Substitutions in a minibinder against a family 15 glycoside hydrolase

Target, a Parcubacteria group glycoside hydrolase of family 15 (possibly one domain of it): MPDELITKGQQTLSDLLPRESETKFCDLAQLSLLYPYDLVEGEHAETILERMEYHLARRKGVLRYKNDEYYNRNEDGFSEEAEWSFGFSWLAIVHHERGEDKQAQKWLKKAERTITDQGVPELYYANTDKPNENNPLGWAESMLAVALAKIQ

Starting design, a 93-residue minibinder: SREDRVKLLEIMNKIYFLLDIFGEENKEYFEFIEEMGKSLNELASMYKEAIENEEKYQEVKEGLLEVVKRLKERLPQMKEILEELEEELKALQ

Structure prediction before any mutation:
């Protein structure tokens, strides 16, 4: 592969992800810097993972970022950020790629518990077992498929 | 081989990432991006079997090649990265 081609693609991704310049803030999309694009390593990668898991991981998924208004209103009137199912598969893959097998298995088990009879949903309403109507989400299905294939 | 089948699924996943990133930056392509996403969703629905089923594997592979071909035709700014994915797909057995 031409290094220039990969570098140009990586620069395009960096320009589209302005949150990279704001590494003190947490955003689920920052995981893409670790997988699939492998743009960061060392302490930077560890910081992204630690912040992600501490601030954004929830019971049925991962928040995209704090104060996300997409599907943030539950039927009972509570307003909290939706929990994106593919976040668990994504974390499992990242830990696997880092050789962290116990963590990879932990996140994979969490990902498997997000599966409904229709498949992997886009998200769950915060603090509930209720998925939204985008079920299955093809990307979430794809992310889980990769996780299952790699972590066995 | 199983390794090739895992690579196929990873390429599909990378295409989802590219569609998401490109779509956020290029709203004027919204309808095309949605069309490609629907094509990917159809292929993804077969992913559970593609690892273990030769017919499904080949069907997903051919479908992804077509998606990449269409993306290359409409997104010249992504041509080089898409050519890389196309070559990876063609190398799979």
């Amino acid at each position: 592969m031409p290094d220039e081609l990969i570098t140009k693609g990586q620069q395009t991704l960096s320009d589209l992800l302005p949150r990279e310049s704001e590494t003190k803030f947490c955003d689920l999309a920052q995981l893409s810097l670790l997988y699939p694009y492998d743009l960061v390593e060392g302490e930077h990668a560890e910081t992204i993972l630690e912040r992600m898991e501490y601030h954004l991981a929830r019971r049925k998924g991962v928040l995209r970022y704090k104060n996300d208004e997409y599907y943030n209103r539950n039927e009972d009137g509570f307003s909290e950020e939706a929990e994106w199912s593919f976040g668990f598969s994504w974390l499992a893959i990242v830990h696997h790629e880092r050789g962290e097998d116990k963590q990879a298995q932990k996140w994979l088990k969490k990902a498997e518990r997000t599966i409904t009879d229709q498949g992997v949903p886009e998200l769950y309403y915060a603090n509930t077992d209720k998925p939204n109507e985008n079920n299955p989400l093809g990307w979430a299905e794809s992310m889980l498929a990769v996780a299952l294939a790699k972590i066995q | 081989s199983r390794e090739d089948r895992v690579k196929l699924l990873e390429i599909m996943n990378k295409i989802y990432f590219l569609l998401d990133i490109f779509g956020e930056e290029n709203k004027e392509y919204f309808e095309f991006i949605e069309e490609m996403g629907k094509s990917l969703n159809e292929l993804a629905s077969m992913y559970k079997e593609a690892i273990e089923n030769e017919e499904k594997y080949q069907e997903v592979k051919e479908g992804l090649l077509e998606v990449v071909k269409r993306l290359k035709e409409r997104l010249p700014q992504m041509k080089e990265i898409l050519e890389e994915l196309e070559e990876e797909l063609k190398a799979l057995q």

The site is mostly helical. Binder helix 1 lies across the target's stretch from G138 to K150 and reaches a patch formed by S32, Y35, P36, Y37 and W90. Helix 2 meets the target's E141, and helix 4 lies near its N-terminal helix. All structures and changes in binding here come from prediction, not from measurement. Each trial modifies the template, the best design so far, which at first is the starting design.

1. F17→K and L18→K change helix 1. Binder F17 sits among the target's S32, P36, Y37, W90, W139 and M143, while L18 only grazes Y37. Our calculations indicate that the pair strongly disfavors complex formation, and the template stays. The variant cannot be placed reliably on the target. Burying a charge among aromatic side chains is a plausible cost, though the two substitutions are not separated.

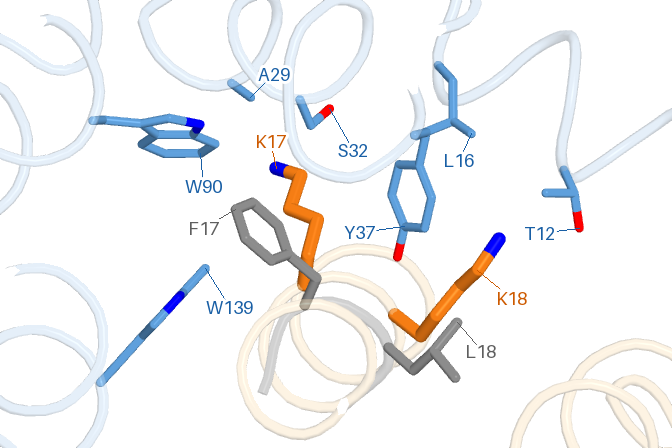
F17→K and L18→K near target Y37, W90 and W139, with old side chains in gray, new ones in orange and target residues in blue. Dashes in these pictures mark polar contacts in a single prediction; only those that persist from model to model count as bonds in the text.

2. R2→Y and Y16→I replace an arginine that hydrogen-bonds to the backbone of target A149 and a tyrosine that lies against target G138, W139 and S142. The variant is predicted to be a much weaker binder than the template and is dropped. Y2 touches A149 without the hydrogen bond, I16 reaches only W139, and binder N13 loses target M143 and V146. A short, branched side chain may cover this surface less well than a ring, but either substitution could contribute.

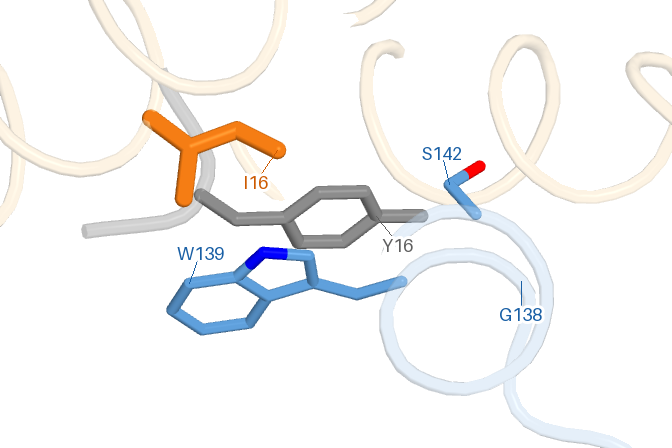
Y16→I beside target G138, W139 and S142.

3. R2→F and E10→L put hydrophobic residues in place of charged ones. Binder R2 bonds to the A149 backbone, and E10 rests against target V146 and forms a salt bridge with K150, although it also lies near the like-charged E97. The predicted effect on binding is strongly negative, so neither is kept. No dependable model of the complex emerges. Losing both polar links may outweigh any relief from repulsion.

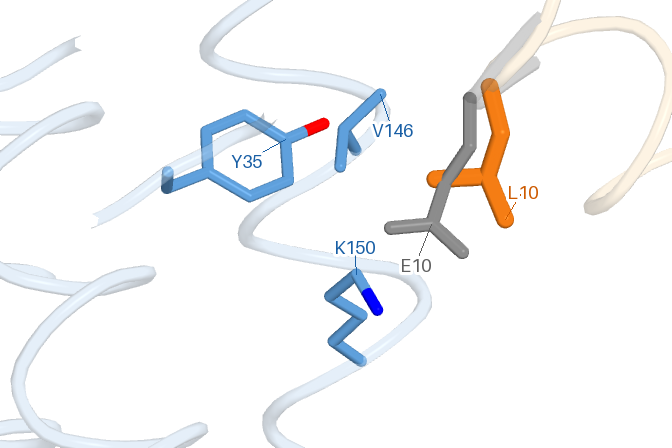
E10→L beside target Y35, V146 and K150.

4. N13→W and A44→N alter helices 1 and 2. Binder N13 hydrogen-bonds to target Y35, W139 and S142 and touches M143 and V146, whereas A44 has only glancing contact with G138. The prediction is weakened binding, and the template is retained. W13 contacts target F86, W139 and M143 but keeps only the hydrogen bond to S142. N44 bonds to S142 and the W139 backbone, while binder E10 loses its packing against V146 and K150. The bulky indole may disturb the seating of helix 1, which would explain why the new bonds do not compensate.

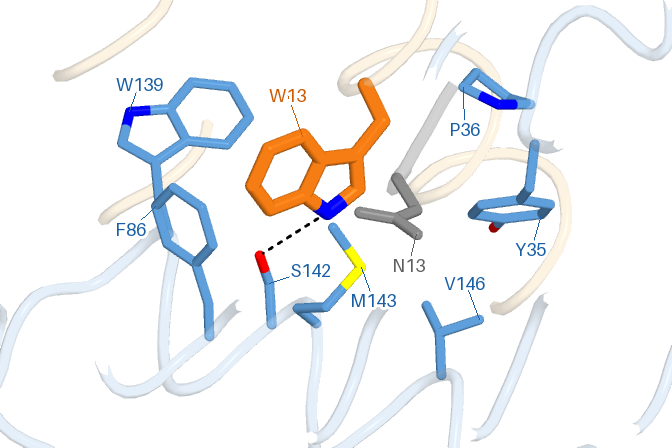
N13→W among target Y35, F86, W139, S142 and M143.

5. R2→Y and F17→I change the residue bonded to the target's A149 backbone and the ring in its aromatic patch. The calculations indicate that the pair is roughly neutral toward complex formation, and the template stands. This time Y2 keeps the backbone bond. I17 retains the contacts of F17 except M143, binder K14 gains a backbone hydrogen bond with target Y37, and N13 loses its bond to W139. Gains and losses may offset each other.

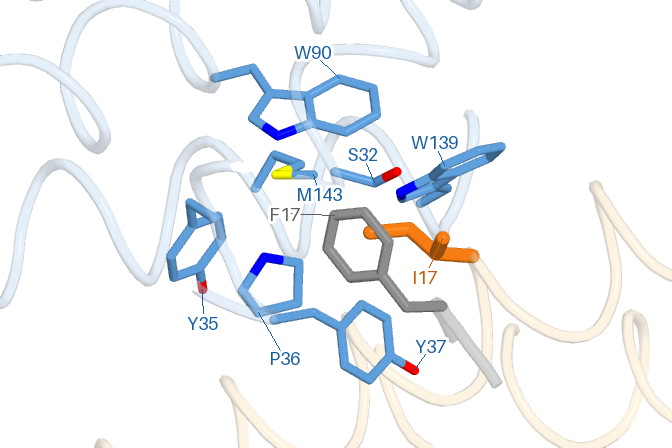
F17→I among target S32, P36, Y37, W90, W139 and M143.

6. Y47→R, on helix 2, replaces a tyrosine that lies against target E141 and A145 and hydrogen-bonds to the E141 backbone. The variant is predicted to be a stronger binder and becomes the template. R47 still touches both residues but trades the backbone bond for a salt bridge with E141. Arginine probably suits this spot because its long stem preserves the packing while its charged tip pairs with the carboxylate.

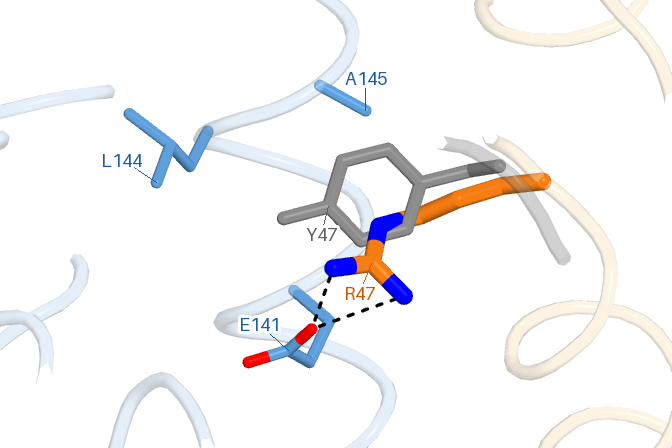
Y47→R beside target E141, L144 and A145.

7. Y16→A and E80→D shorten two side chains. Binder Y16 covers target G138, W139 and S142, and E80, on helix 4, forms a salt bridge with target K8 in this template. The computed effect on binding is strongly negative, and both are discarded. The model gives no trustworthy arrangement of the two chains. Alanine leaves out the ring's surface and aspartate may fall short of K8, but their shares of the loss are unknown.

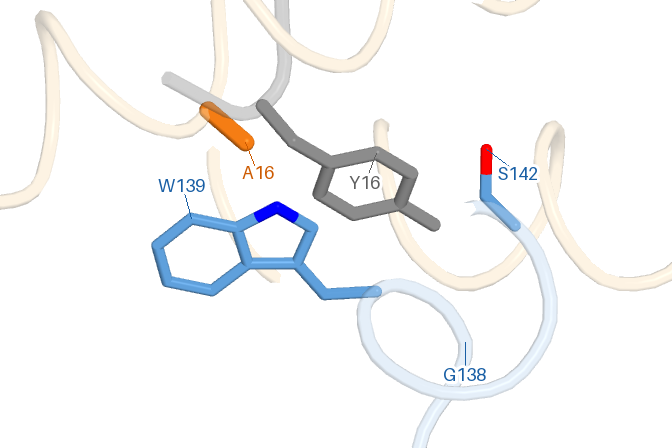
Y16→A beside target G138, W139 and S142.

8. N13→V and F17→W change neighbors on one face of helix 1: the asparagine bonded to target Y35, W139 and S142, and the ring enclosed by the aromatic patch. Predicted binding is greatly weakened, leaving the template as it is. V13 touches S142 and M143, but its side chain cannot form hydrogen bonds. W17 reaches target A29 and bonds to S32 while losing P36 and M143. Lost polar contacts and an oversized ring are both possible causes.

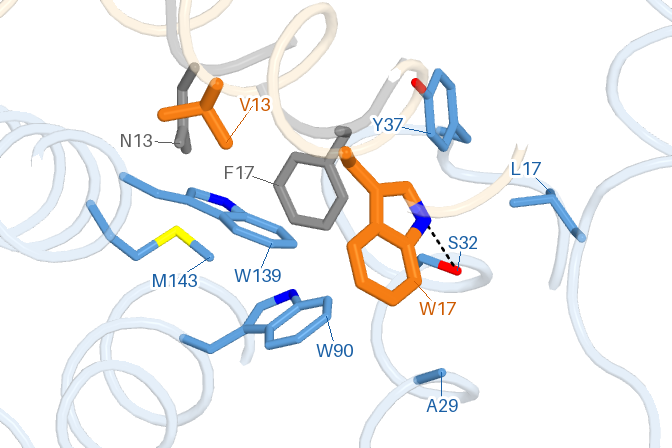
F17→W and N13→V near target A29, S32, Y37, W90, W139 and M143.

9. F17→I now appears alone, replacing the ring that contacts target S32, P36, Y37, W90, W139 and M143. Our calculations indicate that it disfavors complex formation, so F17 stays. I17 loses S32 and M143, binder L9 loses target A145, and N13 loses its bond to W139. Isoleucine appears to fill the patch less completely. The neutral result in trial 5 involved R2→Y and an earlier template, so the cost may depend on context.

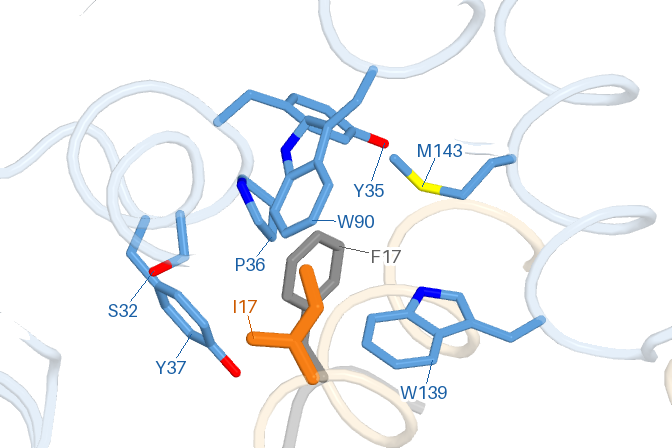
F17→I within the patch of target S32, Y35, P36, Y37, W90, W139 and M143.

10. Y16→P and E84→S replace the ring over target G138, W139 and S142 and a helix 4 glutamate with no persistent target contact. The variant is expected to bind far more weakly than the template and is set aside. Its position on the target is unresolved. Proline removes the ring and tends to distort a helix, a plausible explanation that this pairing does not isolate.

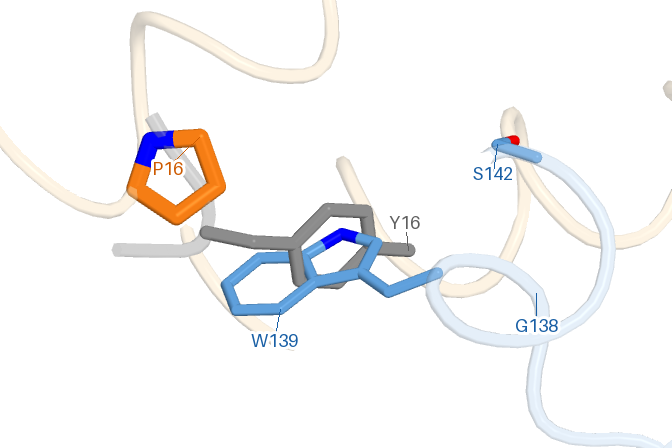
Y16→P beside target G138, W139 and S142.

11. E25→R and I81→M change a helix 1 residue touching target L16 and a helix 4 residue touching target G9 and L13. The predicted effect on binding is positive, and the template takes both. R25 still lies against L16, and M81 keeps L13 but not G9. These contacts do not explain the gain. Reversing the charge near the target's acidic D15 and E22 could help, but neither substitution can be credited alone.

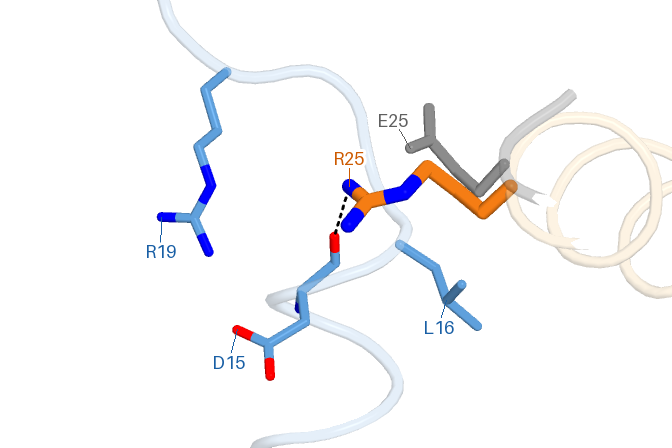
E25→R near target D15, L16 and R19.

12. R2→E and K79→I replace the arginine bonded to the target's A149 backbone and a helix 4 lysine with no lasting target contact. Predicted binding is about unchanged, and the template is kept. Neither new residue holds a contact, though binder E80 now touches target Q10. The bond from position 2 therefore seems dispensable.

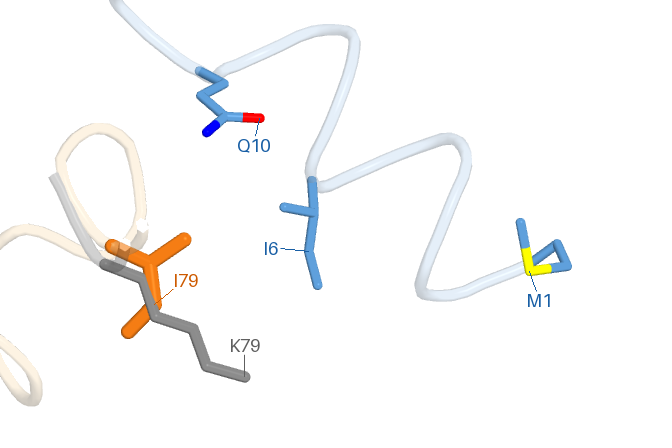
K79→I with target M1, I6 and Q10.

13. L9→N and E10→Y alter adjacent helix 1 residues. Binder L9 rests on target A145, while E10 pairs with K150 and, in this template, hydrogen-bonds to Y35. The calculations indicate that the pair strongly disfavors complex formation, and it is not adopted. No reliable binding mode is found. The loss of a nonpolar contact, the loss of the salt bridge, or both may be responsible.

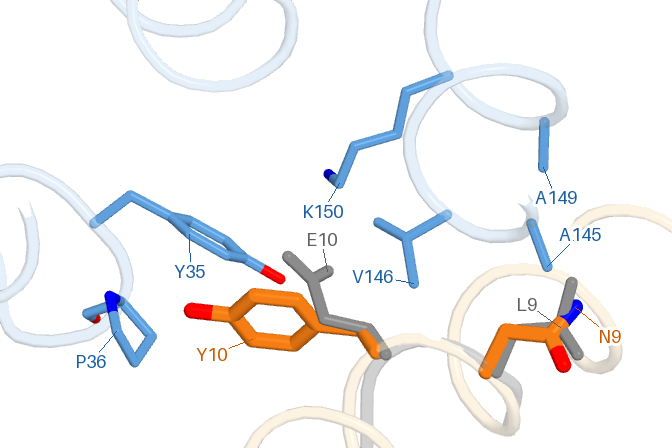
L9→N and E10→Y, superimposed on the template's pose, near target Y35, A145, V146 and K150.

14. N13→V and K14→V replace the asparagine bonded to target Y35, W139 and S142 and a lysine touching P36. The variant is predicted to be a much weaker binder, and the template holds. V14 still touches P36, and V13 touches S142 and M143, but the asparagine's hydrogen bonds are gone. That loss is shared with trial 8, although two adjacent valines may also destabilize the helix.

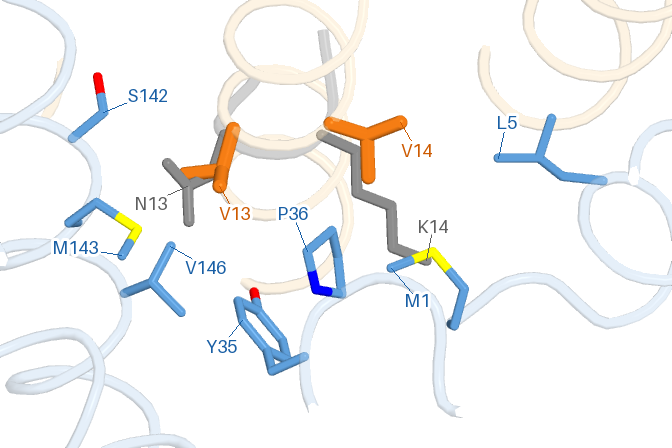
N13→V and K14→V near target Y35, P36, S142, M143 and V146.

15. K14→R exchanges one long basic side chain for another at the contact with target P36. The computed effect on binding is neutral, so the template keeps lysine. R14 touches the same proline, and the similar length and charge probably leave the fit much as it was.

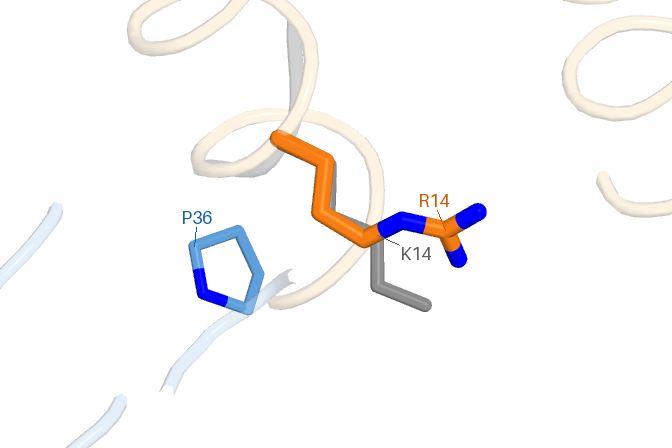
K14→R beside target P36.

16. A44→T and K79→Q change residues on helices 2 and 4, neither in sustained contact with the target. The prediction is improved binding, and this variant becomes the template. T44 now lies against target E141 and S142, while Q79 stays uninvolved. Threonine may fill a small gap beside the R47 salt bridge, though without a single-substitution variant the gain belongs to the pair.

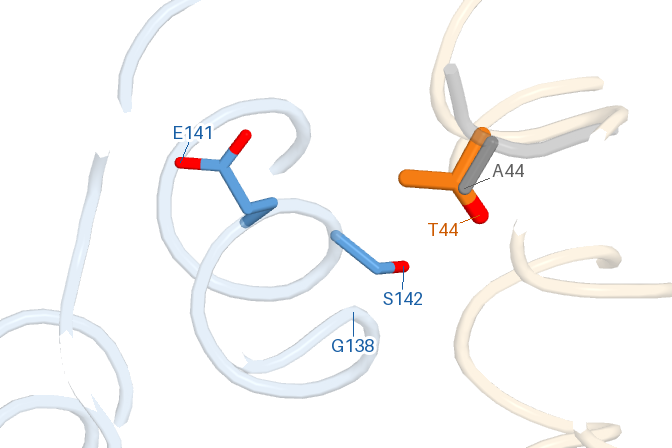
A44→T beside target G138, E141 and S142.

17. L9→F and E10→K replace the leucine against target A145 and the glutamate that touches V146 and pairs with K150. Our calculations indicate that they strongly disfavor complex formation, and neither is carried forward. The complex cannot be modelled with confidence. Lysine would face the like-charged K150, and phenylalanine might crowd A145. As in trials 3 and 13, the salt bridge is removed alongside another change.

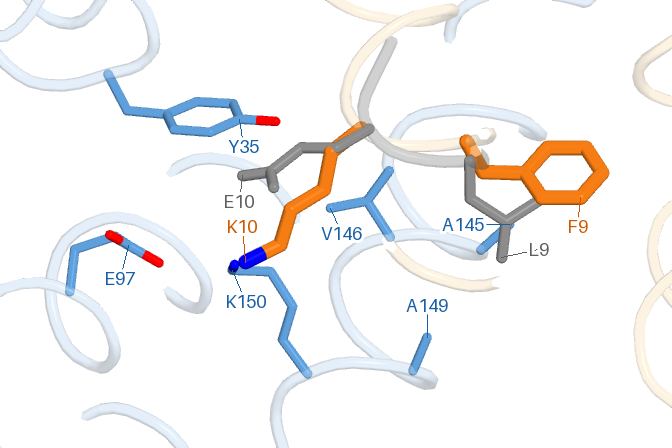
L9→F and E10→K, superimposed on the template's pose, near target E97, A145, V146 and K150.

18. D20→F and M81→V change the binder residues touching target W139 and L13, respectively. The variant is predicted to bind about as well as the template, which is retained. F20 and V81 keep the same partners. Both positions may tolerate varied side chains, unless opposing effects cancel.

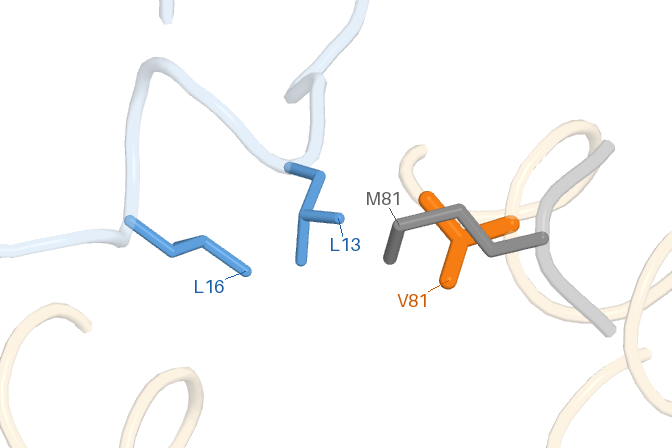
M81→V beside target L13 and L16.

The best design is the template from trial 16, with E25→R, A44→T, Y47→R, K79→Q and I81→M relative to the start. It is predicted to bind far better than the starting design, and its interface is modelled with confidence. In this model, binder R25 also hydrogen-bonds to the backbone of target L16 and forms a salt bridge with E22.

Final design: SREDRVKLLEIMNKIYFLLDIFGERNKEYFEFIEEMGKSLNELTSMRKEAIENEEKYQEVKEGLLEVVKRLKERLPQMQEMLEELEEELKALQ

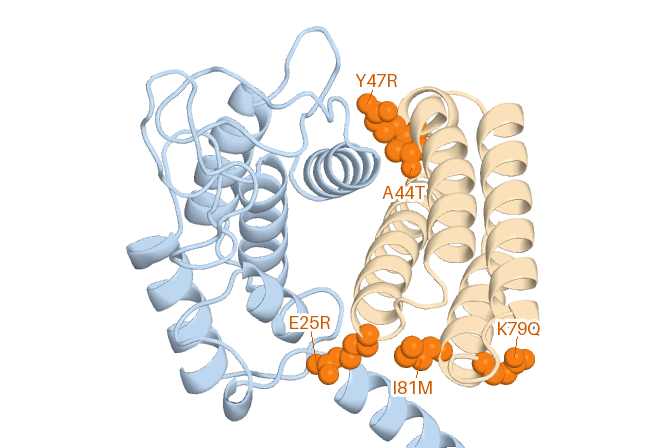
The whole final complex, with the target in pale blue, the binder in pale orange and side chains that differ from the start as orange spheres.

Against this target, the predictions favor an interface carried by helix 1. They favor phenylalanine at binder position 17 for the patch around target W90 and W139, asparagine at 13 to hydrogen-bond with Y35, W139 and S142, and tyrosine at 16 over G138 and W139. They also favor keeping leucine at 9 against A145 and glutamate at 10 opposite K150. Apart from position 17, this evidence comes entirely from paired substitutions.

Around that core, the clearest predicted gain is arginine at binder position 47, paired with target E141. Threonine at 44, near E141 and S142, and arginine at 25, near L16 and E22, are each favored as part of a pair. Position 14 accepts lysine or arginine, 81 accommodates several nonpolar residues against target L13, and 2, 20 and 79 appear permissive. The predictions argue against charge or a change of size at 17, loss of the ring at 16, hydrophobic replacements at 13, and giving up the acid at 10.